The target is a bacterial cupin domain-containing protein.

Target sequence: MAGYYVDIEKRTRENKNFREVLFTGQLIQLVVMSLKPGEEIGLETYVDTDQYISVEDGNGKAIVDEIVYELKPGSALVIPAGTEYNIINTSTTEALKLSTVYIPPDYAEGTIDRTKSEGIGYGRGPDN

Starting nanobody, numbered sequentially along the chain: EVQLVESGGGLVQAGGSLRLSCVASGITISGLKMAWYRQPPGNERDWVATILNDWTKYADSVKGRFTVSRDNAKNTLYLQMNSLEPEDTATYYCWDKTNRIWGQGTLVTVSS

Backbone model:
């Protein structure tokens, strides 16, 4: 296979699933997410996975170890493994569209979570 | 049905070593993200180590002392624990992150 190519901006904007895994490599995983108005990922910590999150459309905020960052198209965020964070869609009318890279992969290849409830707990370690 | 069964726990003196095993049945662990967690008495489960193919990562508290490994032919995940300390006392659990399946746990007690 000659790698994986996608128009990530377009694919991320068109995605309506809460989370959809686009590509799973040995050390890297490409994922798109869509948060409905007012929706949030929820407070979570990935103990063994670094994340790069890029905002492709919409507005929101990230809370990373209690520090608040404003999110807009073109924003990028790196969350090291073990860092507690949340992403919140602050719009009342528009979706927040994110592309995310996990290093290393965290989700099963080909995972599609249509809603947030389908995604709760799957992408993180045990809830206690 | 899918099961993960840990073994190898027991009582060991501080400074000693143990090797834990996690045997999987009903699934093939090759290519899966697998981890070890531990639950000290009266506390929540803490992450210990993760393995995905040849990639490994360790919690700071065990780095340099513990080694996670896998034998795909035996469908078994291992945790080699060296230089054990009393604070390593816990029930150790095997975790299949990909399928979200826990083992039953094996108790490790480290005496001073």
């Amino acid at each position: 296979m000659a790698g994986y190519y996608v128009d990530i901006e377009k694919r991320t904007r068109e995605n309506k699933n809460f989370r959809e895994v686009l590509f799973t490599g040995q050390l890297i995983q490409l994922v798109v997410m869509s948060l409905k108005p007012g929706e949030e990922i929820g407070l979570e910590t990935y103990v063994d996975t670094d994340q790069y999150i890029s905002v492709e459309d919409g507005n929101g905020k990230a809370i990373v170890d209690e520090i608040v960052y404003e999110l807009k198209p073109g924003s990028a965020l790196v969350i090291p493994a073990g860092t507690e964070y949340n992403i919140i869609n602050t719009s009342t009318t528009e979706a927040l569209k994110l592309s995310t890279v996990y290093i290393p992969p965290d989700y099963a290849e080909g995972t599609i979570d249509r809603t947030k409830s389908e995604g709760i707990g799957y992408g993180r370690g045990p809830d206690n | 049905e899918v099961q993960l069964v840990e073994s190898g726990g027991g009582l060991v003196q501080a400074g000693g070593s143990l090797r834990l095993s996690c045997v999987a049945s009903g699934i093939t662990i090759s290519g899966l993200k697998m981890a070890w967690y531990r639950q000290p008495p009266g506390n929540e489960r803490d992450w210990v180590a993760t393995i995905l193919n040849d990639w490994t990562k360790y919690a700071d508290s065990v780095k340099g002392r513990f080694t996670v490994s896998r034998d795909n032919a035996k469908n078994t995940l291992y945790l080699q624990m060296n230089s054990l300390e009393p604070e390593d006392t816990a029930t150790y659990y095997c975790w299949d992150k990909t399928n979200r399946i826990w083992g039953q746990g094996t108790l490790v007690t480290v005496s001073s």

Every structure and outcome here comes from a computer model, with no binding measured in the lab.

## Mutant 1: T98E

The first mutation is T98E, in the nanobody's CDR3, and the predicted verdict is that it destabilizes binding. Threonine rests against the target's A108, and so does glutamate, so the contacts alone don't explain the loss. A negative charge may be unwelcome near the target's acidic D106. The starting design remains the template, the best design so far, on which the next mutant is built.

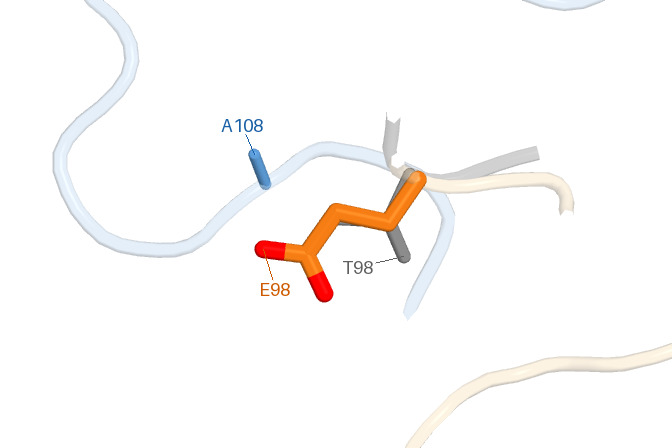
T98E beside the target's A108, with the old side chain in gray, the new one in orange and target residues in blue. Throughout, dashed lines are the polar contacts of just the one model drawn; the text counts only contacts that most of the models share.

## Mutant 2: K33Y

Predicted binding by the K33Y mutant trails the template's by a wide margin. In CDR1, K33 forms salt bridges with the target's D48 and D106 and hydrogen bonds to its T49 and the backbone of P105. With tyrosine here, the model cannot place the nanobody reliably. A neutral ring is probably a poor substitute for a flexible, positive side chain between acidic groups, and K33 stays.

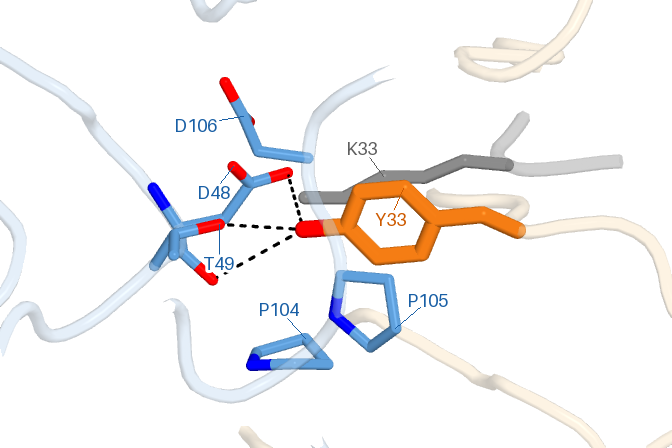
K33Y with the target's D48, T49, P104, P105 and D106.

## Mutant 3: N53Y

With N53Y, in CDR2, predicted binding improves. Asparagine has no consistent partner on the target, whereas tyrosine lies against the target's Q26. The broad ring likely covers surface that the shorter side chain leaves unused. This mutant becomes the template.

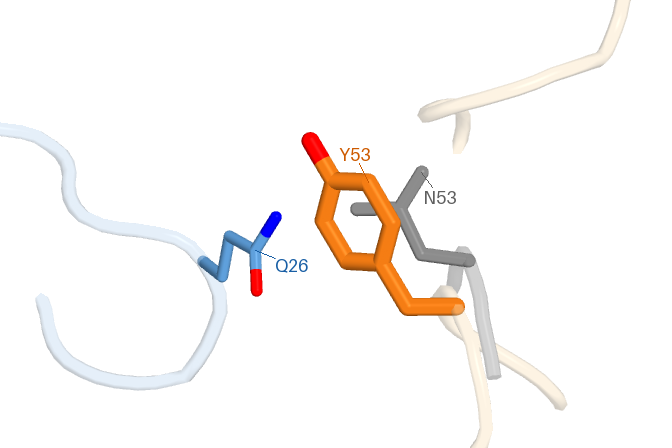
N53Y next to the target's Q26.

## Mutant 4: Y53S

Changing the same position again, Y53S comes out as strongly destabilizing for the modelled complex. The contact with the target's Q26 disappears, and serine finds nothing to replace it. Both side chains carry a hydroxyl, so that group alone seems insufficient without the ring's reach and surface. The template keeps Y53.

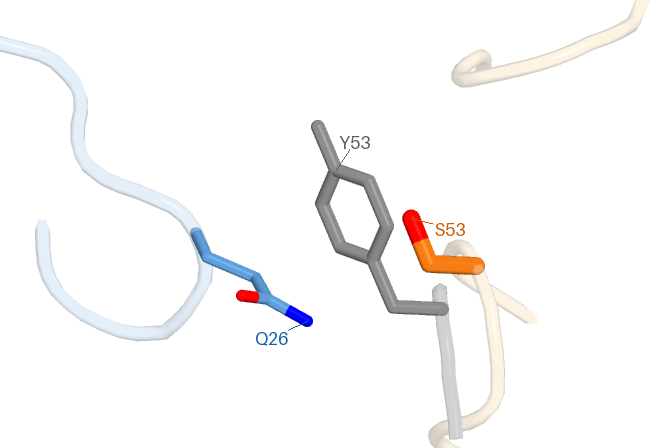
Y53S and the target's Q26.

## Mutant 5: L52P

The L52P mutant falls far behind the template in predicted binding. This CDR2 leucine nestles against the target's P104 and P105, a nonpolar pairing, and the mutant yields no dependable binding arrangement. Proline has less reach and restricts the backbone, so it may both remove packing and distort the loop. L52 stays.

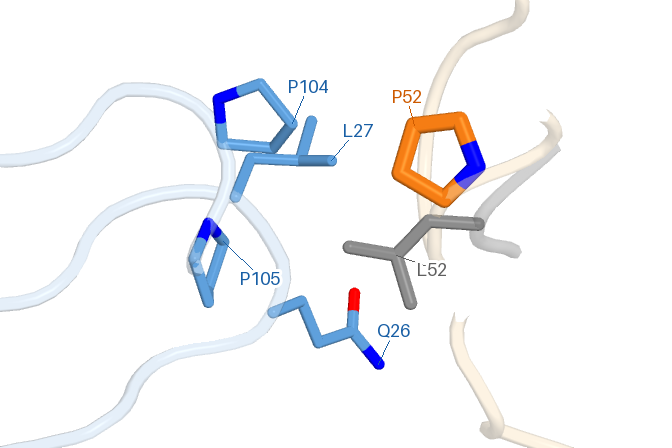
L52P, laid onto the earlier design's pose, with the target's Q26, L27, P104 and P105.

## Mutant 6: L52Q

With L52Q, computed binding suffers badly. Leucine's fit against the target's P104 and P105 gives way to an uncertain complex. Glutamine is of roughly similar size, but its polar amide would have little to hydrogen bond with on proline rings, which suggests that this spot needs a greasy side chain. The template is unchanged.

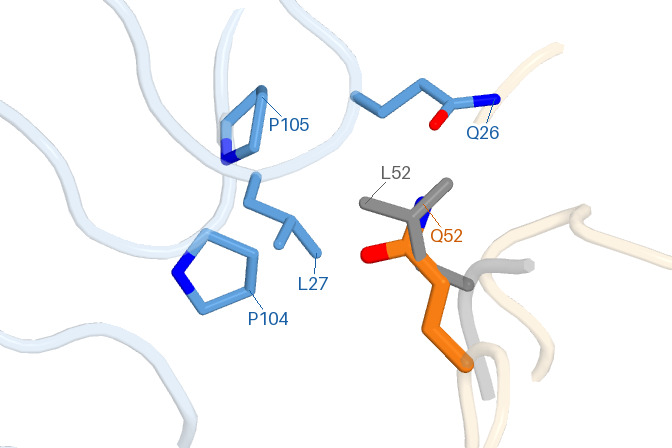
L52Q among the target's Q26, L27, P104 and P105.

## Mutant 7: T50F

For T50F, also in CDR2, the prediction is a large destabilization of binding. T50 sits against the target's D48 and hydrogen bonds to it, while the phenylalanine mutant has no trustworthy placement on the target. The ring cannot make that hydrogen bond and may crowd the aspartate as well. T50 is kept.

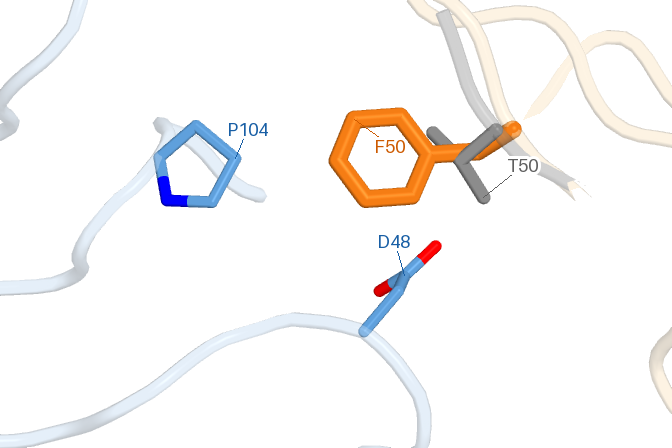
T50F with the target's D48 and P104.

## Mutant 8: W95S

Predicted binding by the W95S mutant resembles the template's. The CDR3 tryptophan leans on the target's P126, and serine gives up that contact. Elsewhere, the nanobody's L52 picks up the target's L27, and its K97 switches salt bridge partners from the target's D106 to D48.

These shifts may offset the loss, or W95 may add little, since the framework residues Y37 and W102 also meet the target's P126. With no clear gain, the template retains W95.

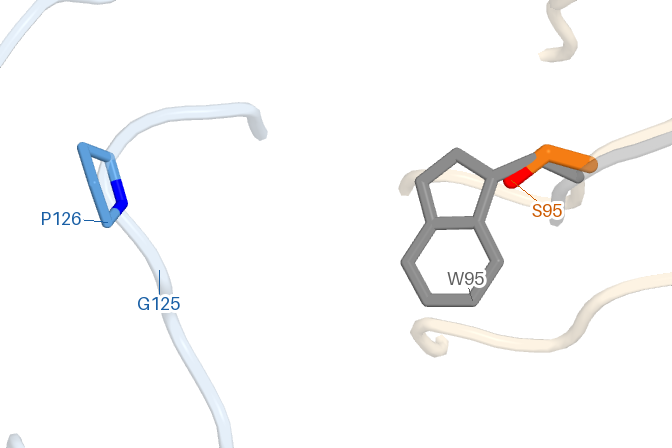
W95S near the target's G125 and P126.

## Mutant 9: L52F

With L52F, predicted binding drops sharply. Where leucine fits against the target's P104 and P105, phenylalanine leaves the model unsure how the proteins meet. The side chain is still hydrophobic, so size and shape appear to matter too. Leucine stays.

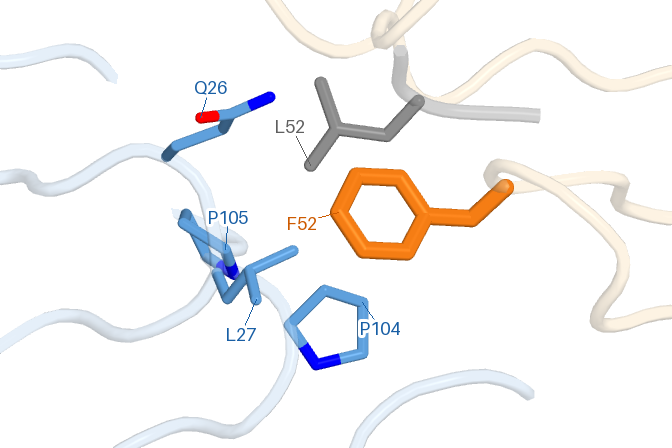
L52F with the target's Q26, L27, P104 and P105.

## Mutant 10: K97H

Next is K97H, in CDR3, and the model's verdict is that it stabilizes binding. In the template, lysine makes a salt bridge with the target's D106. Histidine instead presses against D106 and hydrogen bonds to both its side chain and its backbone. The nanobody's R100 also gains a hydrogen bond to the backbone of the target's G121.

A compact ring that can donate and accept hydrogen bonds may fit here more precisely than a long, mobile lysine. The template now carries N53Y and K97H.

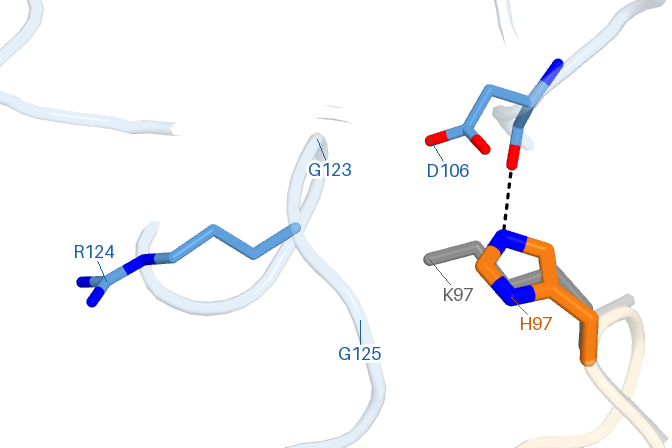
K97H with the target's D106, G123, R124 and G125.

## Mutant 11: Y53T

The Y53T mutant is predicted to bind far less well than the template. Tyrosine covers the target's Q26, but with threonine no reliable complex emerges. Like serine, threonine is probably too short to do the ring's job. Y53 remains.

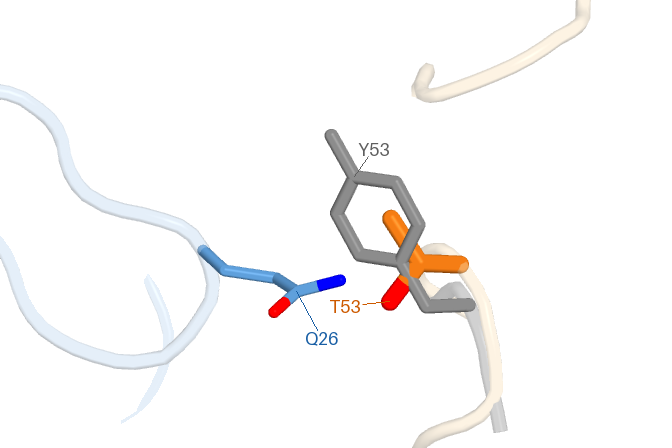
Y53T beside the target's Q26.

## Mutant 12: Y53I

With Y53I, modelled binding suffers. Isoleucine still touches the target's Q26, which may be why the loss is milder than with serine or threonine. A flat ring plausibly lies against glutamine better than a branched chain does, and the template keeps its tyrosine.

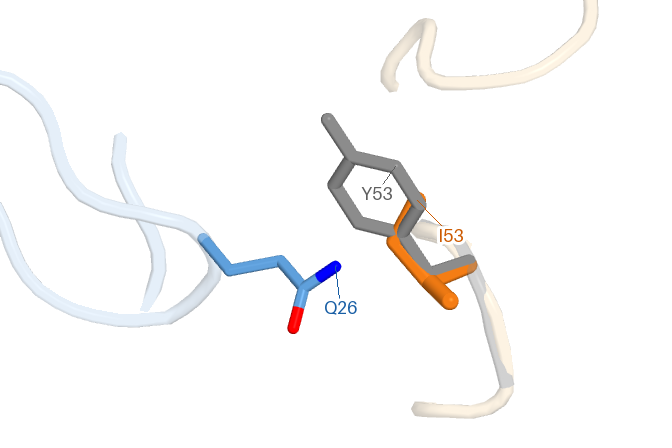
Y53I and the target's Q26.

## Mutant 13: L52F with H97 in place

L52F, tried on the current template, is predicted to be heavily destabilizing for binding. Leucine here touches the target's P104, while phenylalanine spreads across its Q26, L27, P104 and P105.

The neighbors shift, however. The nanobody's K33 gains packing against the target's D48 but loses its hydrogen bond to the P105 backbone. W55 of the nanobody loses the target's L27, and K57 moves from the target's D48 to A81. The larger ring seems to win its contacts by disturbing more useful ones, so L52 stays.

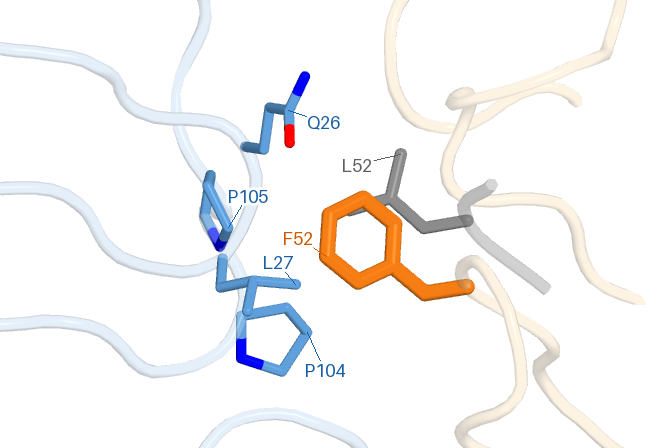
L52F surrounded by the target's Q26, L27, P104 and P105.

## Mutant 14: Y53F

Computed binding by the Y53F mutant is about level with the template's. Phenylalanine meets the target's Q26 just as tyrosine does, suggesting that the ring does the work and the hydroxyl adds little. The template continues with Y53.

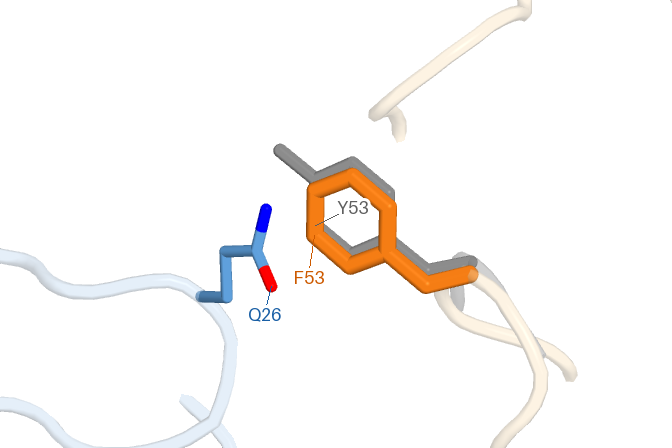
Y53F alongside the target's Q26.

## Mutant 15: T98F

With T98F, predicted binding gets stronger. In the current template, T98 has no lasting contact with the target. Phenylalanine lies along the target's loop at P105, D106, Y107 and A108, and the nanobody's L52 regains the target's P105.

The ring probably supplies a broad packing surface without the charge that glutamate brought. T98F joins N53Y and K97H in the template.

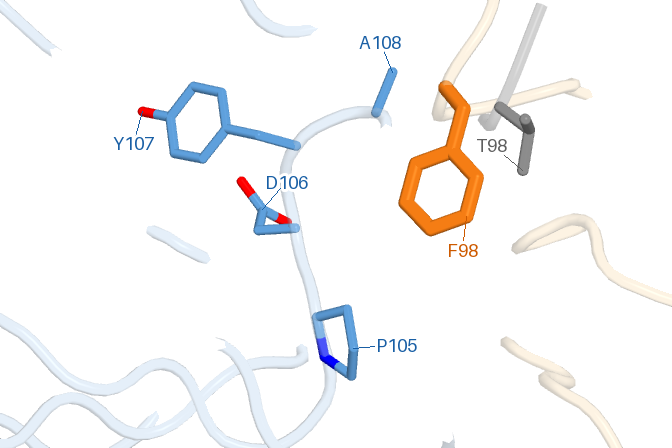
T98F with the target's P105, D106, Y107 and A108.

## Mutant 16: K57H

The predicted verdict on K57H, in CDR2, is that it destabilizes binding. Both lysine and histidine rest against the target's D48, so the contacts reveal no obvious cause. Lysine's positive charge may help near the aspartate even without a salt bridge, while histidine is mostly neutral. K57 is retained.

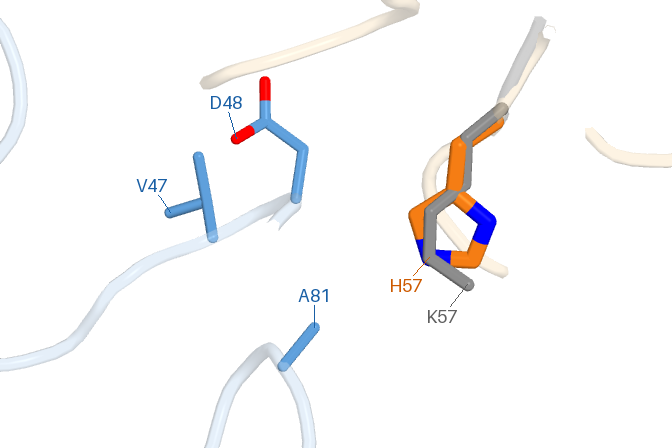
K57H near the target's V47, D48 and A81.

## Mutant 17: F98S

The F98S mutant trails the template in predicted binding. Phenylalanine's contact with the target from P105 through A108 is lost, and serine makes no stable contact of its own. This supports the idea that position 98 benefits from a large side chain, and F98 stays.

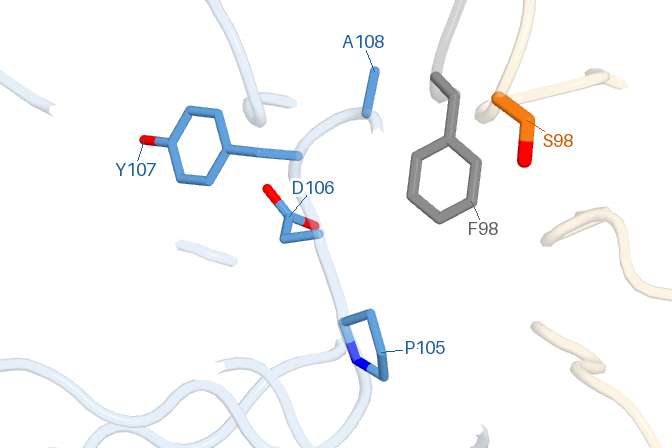
F98S with the target's P105, D106, Y107 and A108.

## Mutant 18: K57Y

With K57Y, predicted binding suffers greatly. Tyrosine touches the target's D48 as lysine does, so again the contacts leave the loss unexplained. Both replacements at this position swap a flexible, charged chain for a ring, and the bulkier ring may be harder to accommodate. The template keeps K57.

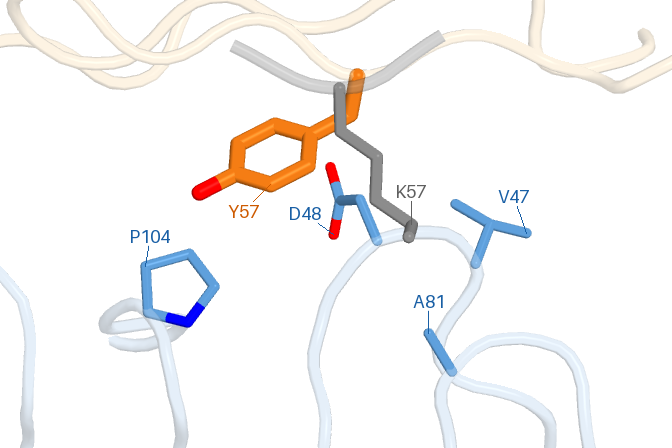
K57Y with the target's V47, D48, A81 and P104.

## Mutant 19: Y53F with F98 in place

On the current template, Y53F is essentially neutral for predicted binding. Either ring sits against the target's Q26, and once more the hydroxyl appears dispensable. Tyrosine stays.

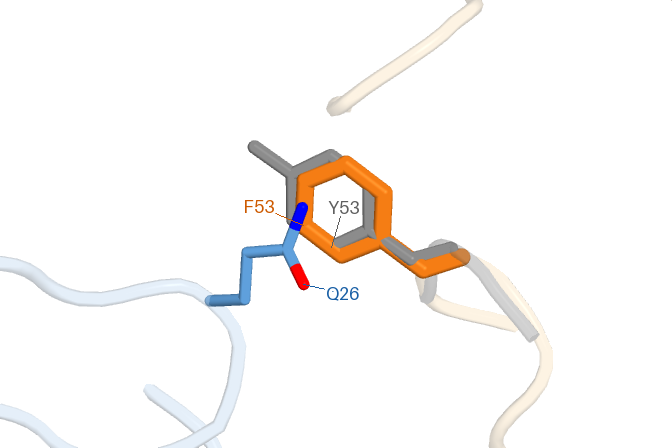
Y53F next to the target's Q26.

## The resulting design

The best design overall carries N53Y, K97H and T98F. It is predicted to bind far better than the starting nanobody, and the model is confident in its interface.

Final sequence: EVQLVESGGGLVQAGGSLRLSCVASGITISGLKMAWYRQPPGNERDWVATILYDWTKYADSVKGRFTVSRDNAKNTLYLQMNSLEPEDTATYYCWDHFNRIWGQGTLVTVSS

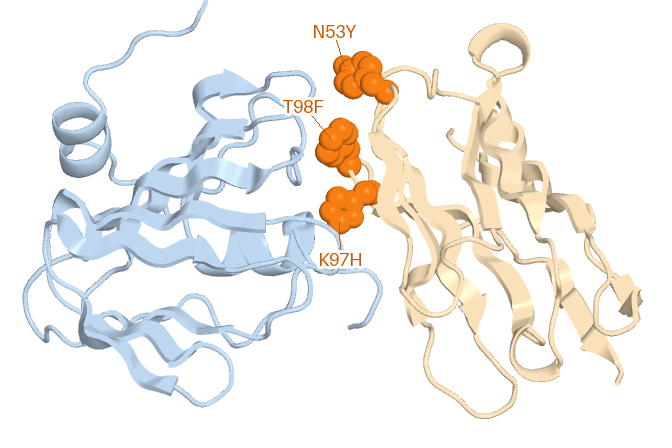
The whole final complex, with the target in pale blue, the nanobody in pale orange and the side chains that differ from the start as orange spheres.

## What this target wants

The predictions favor a binder that meets the target's acidic loop residues, D48 and D106, with positive charge and hydrogen bonds. On the nanobody, that means K33 bridging the two, a small polar T50 bonded to D48, and a flexible K57 nearby. At position 97, histidine fitted against the target's D106 is preferred to lysine.

Around this polar center, the model favors well-sized packing groups. Position 52 does best with leucine against the target's P104 and P105. Position 53 wants an aromatic ring, tyrosine or phenylalanine, on the target's Q26, and position 98 wants phenylalanine along the target's P105 to A108.

The nanobody's W47 and W55 also flank the target's D48, and its Y37 and W102 meet the target's P126, though none of these was mutated. W95 touches that proline too but appears replaceable.

The predictions argue against rings in place of K33, T50 or K57, against proline, glutamine or phenylalanine at 52, against small or branched side chains at 53, and against glutamate or serine at 98. Extra bulk is favored where it reaches unused target surface, and disfavored where it displaces a side chain that already fits.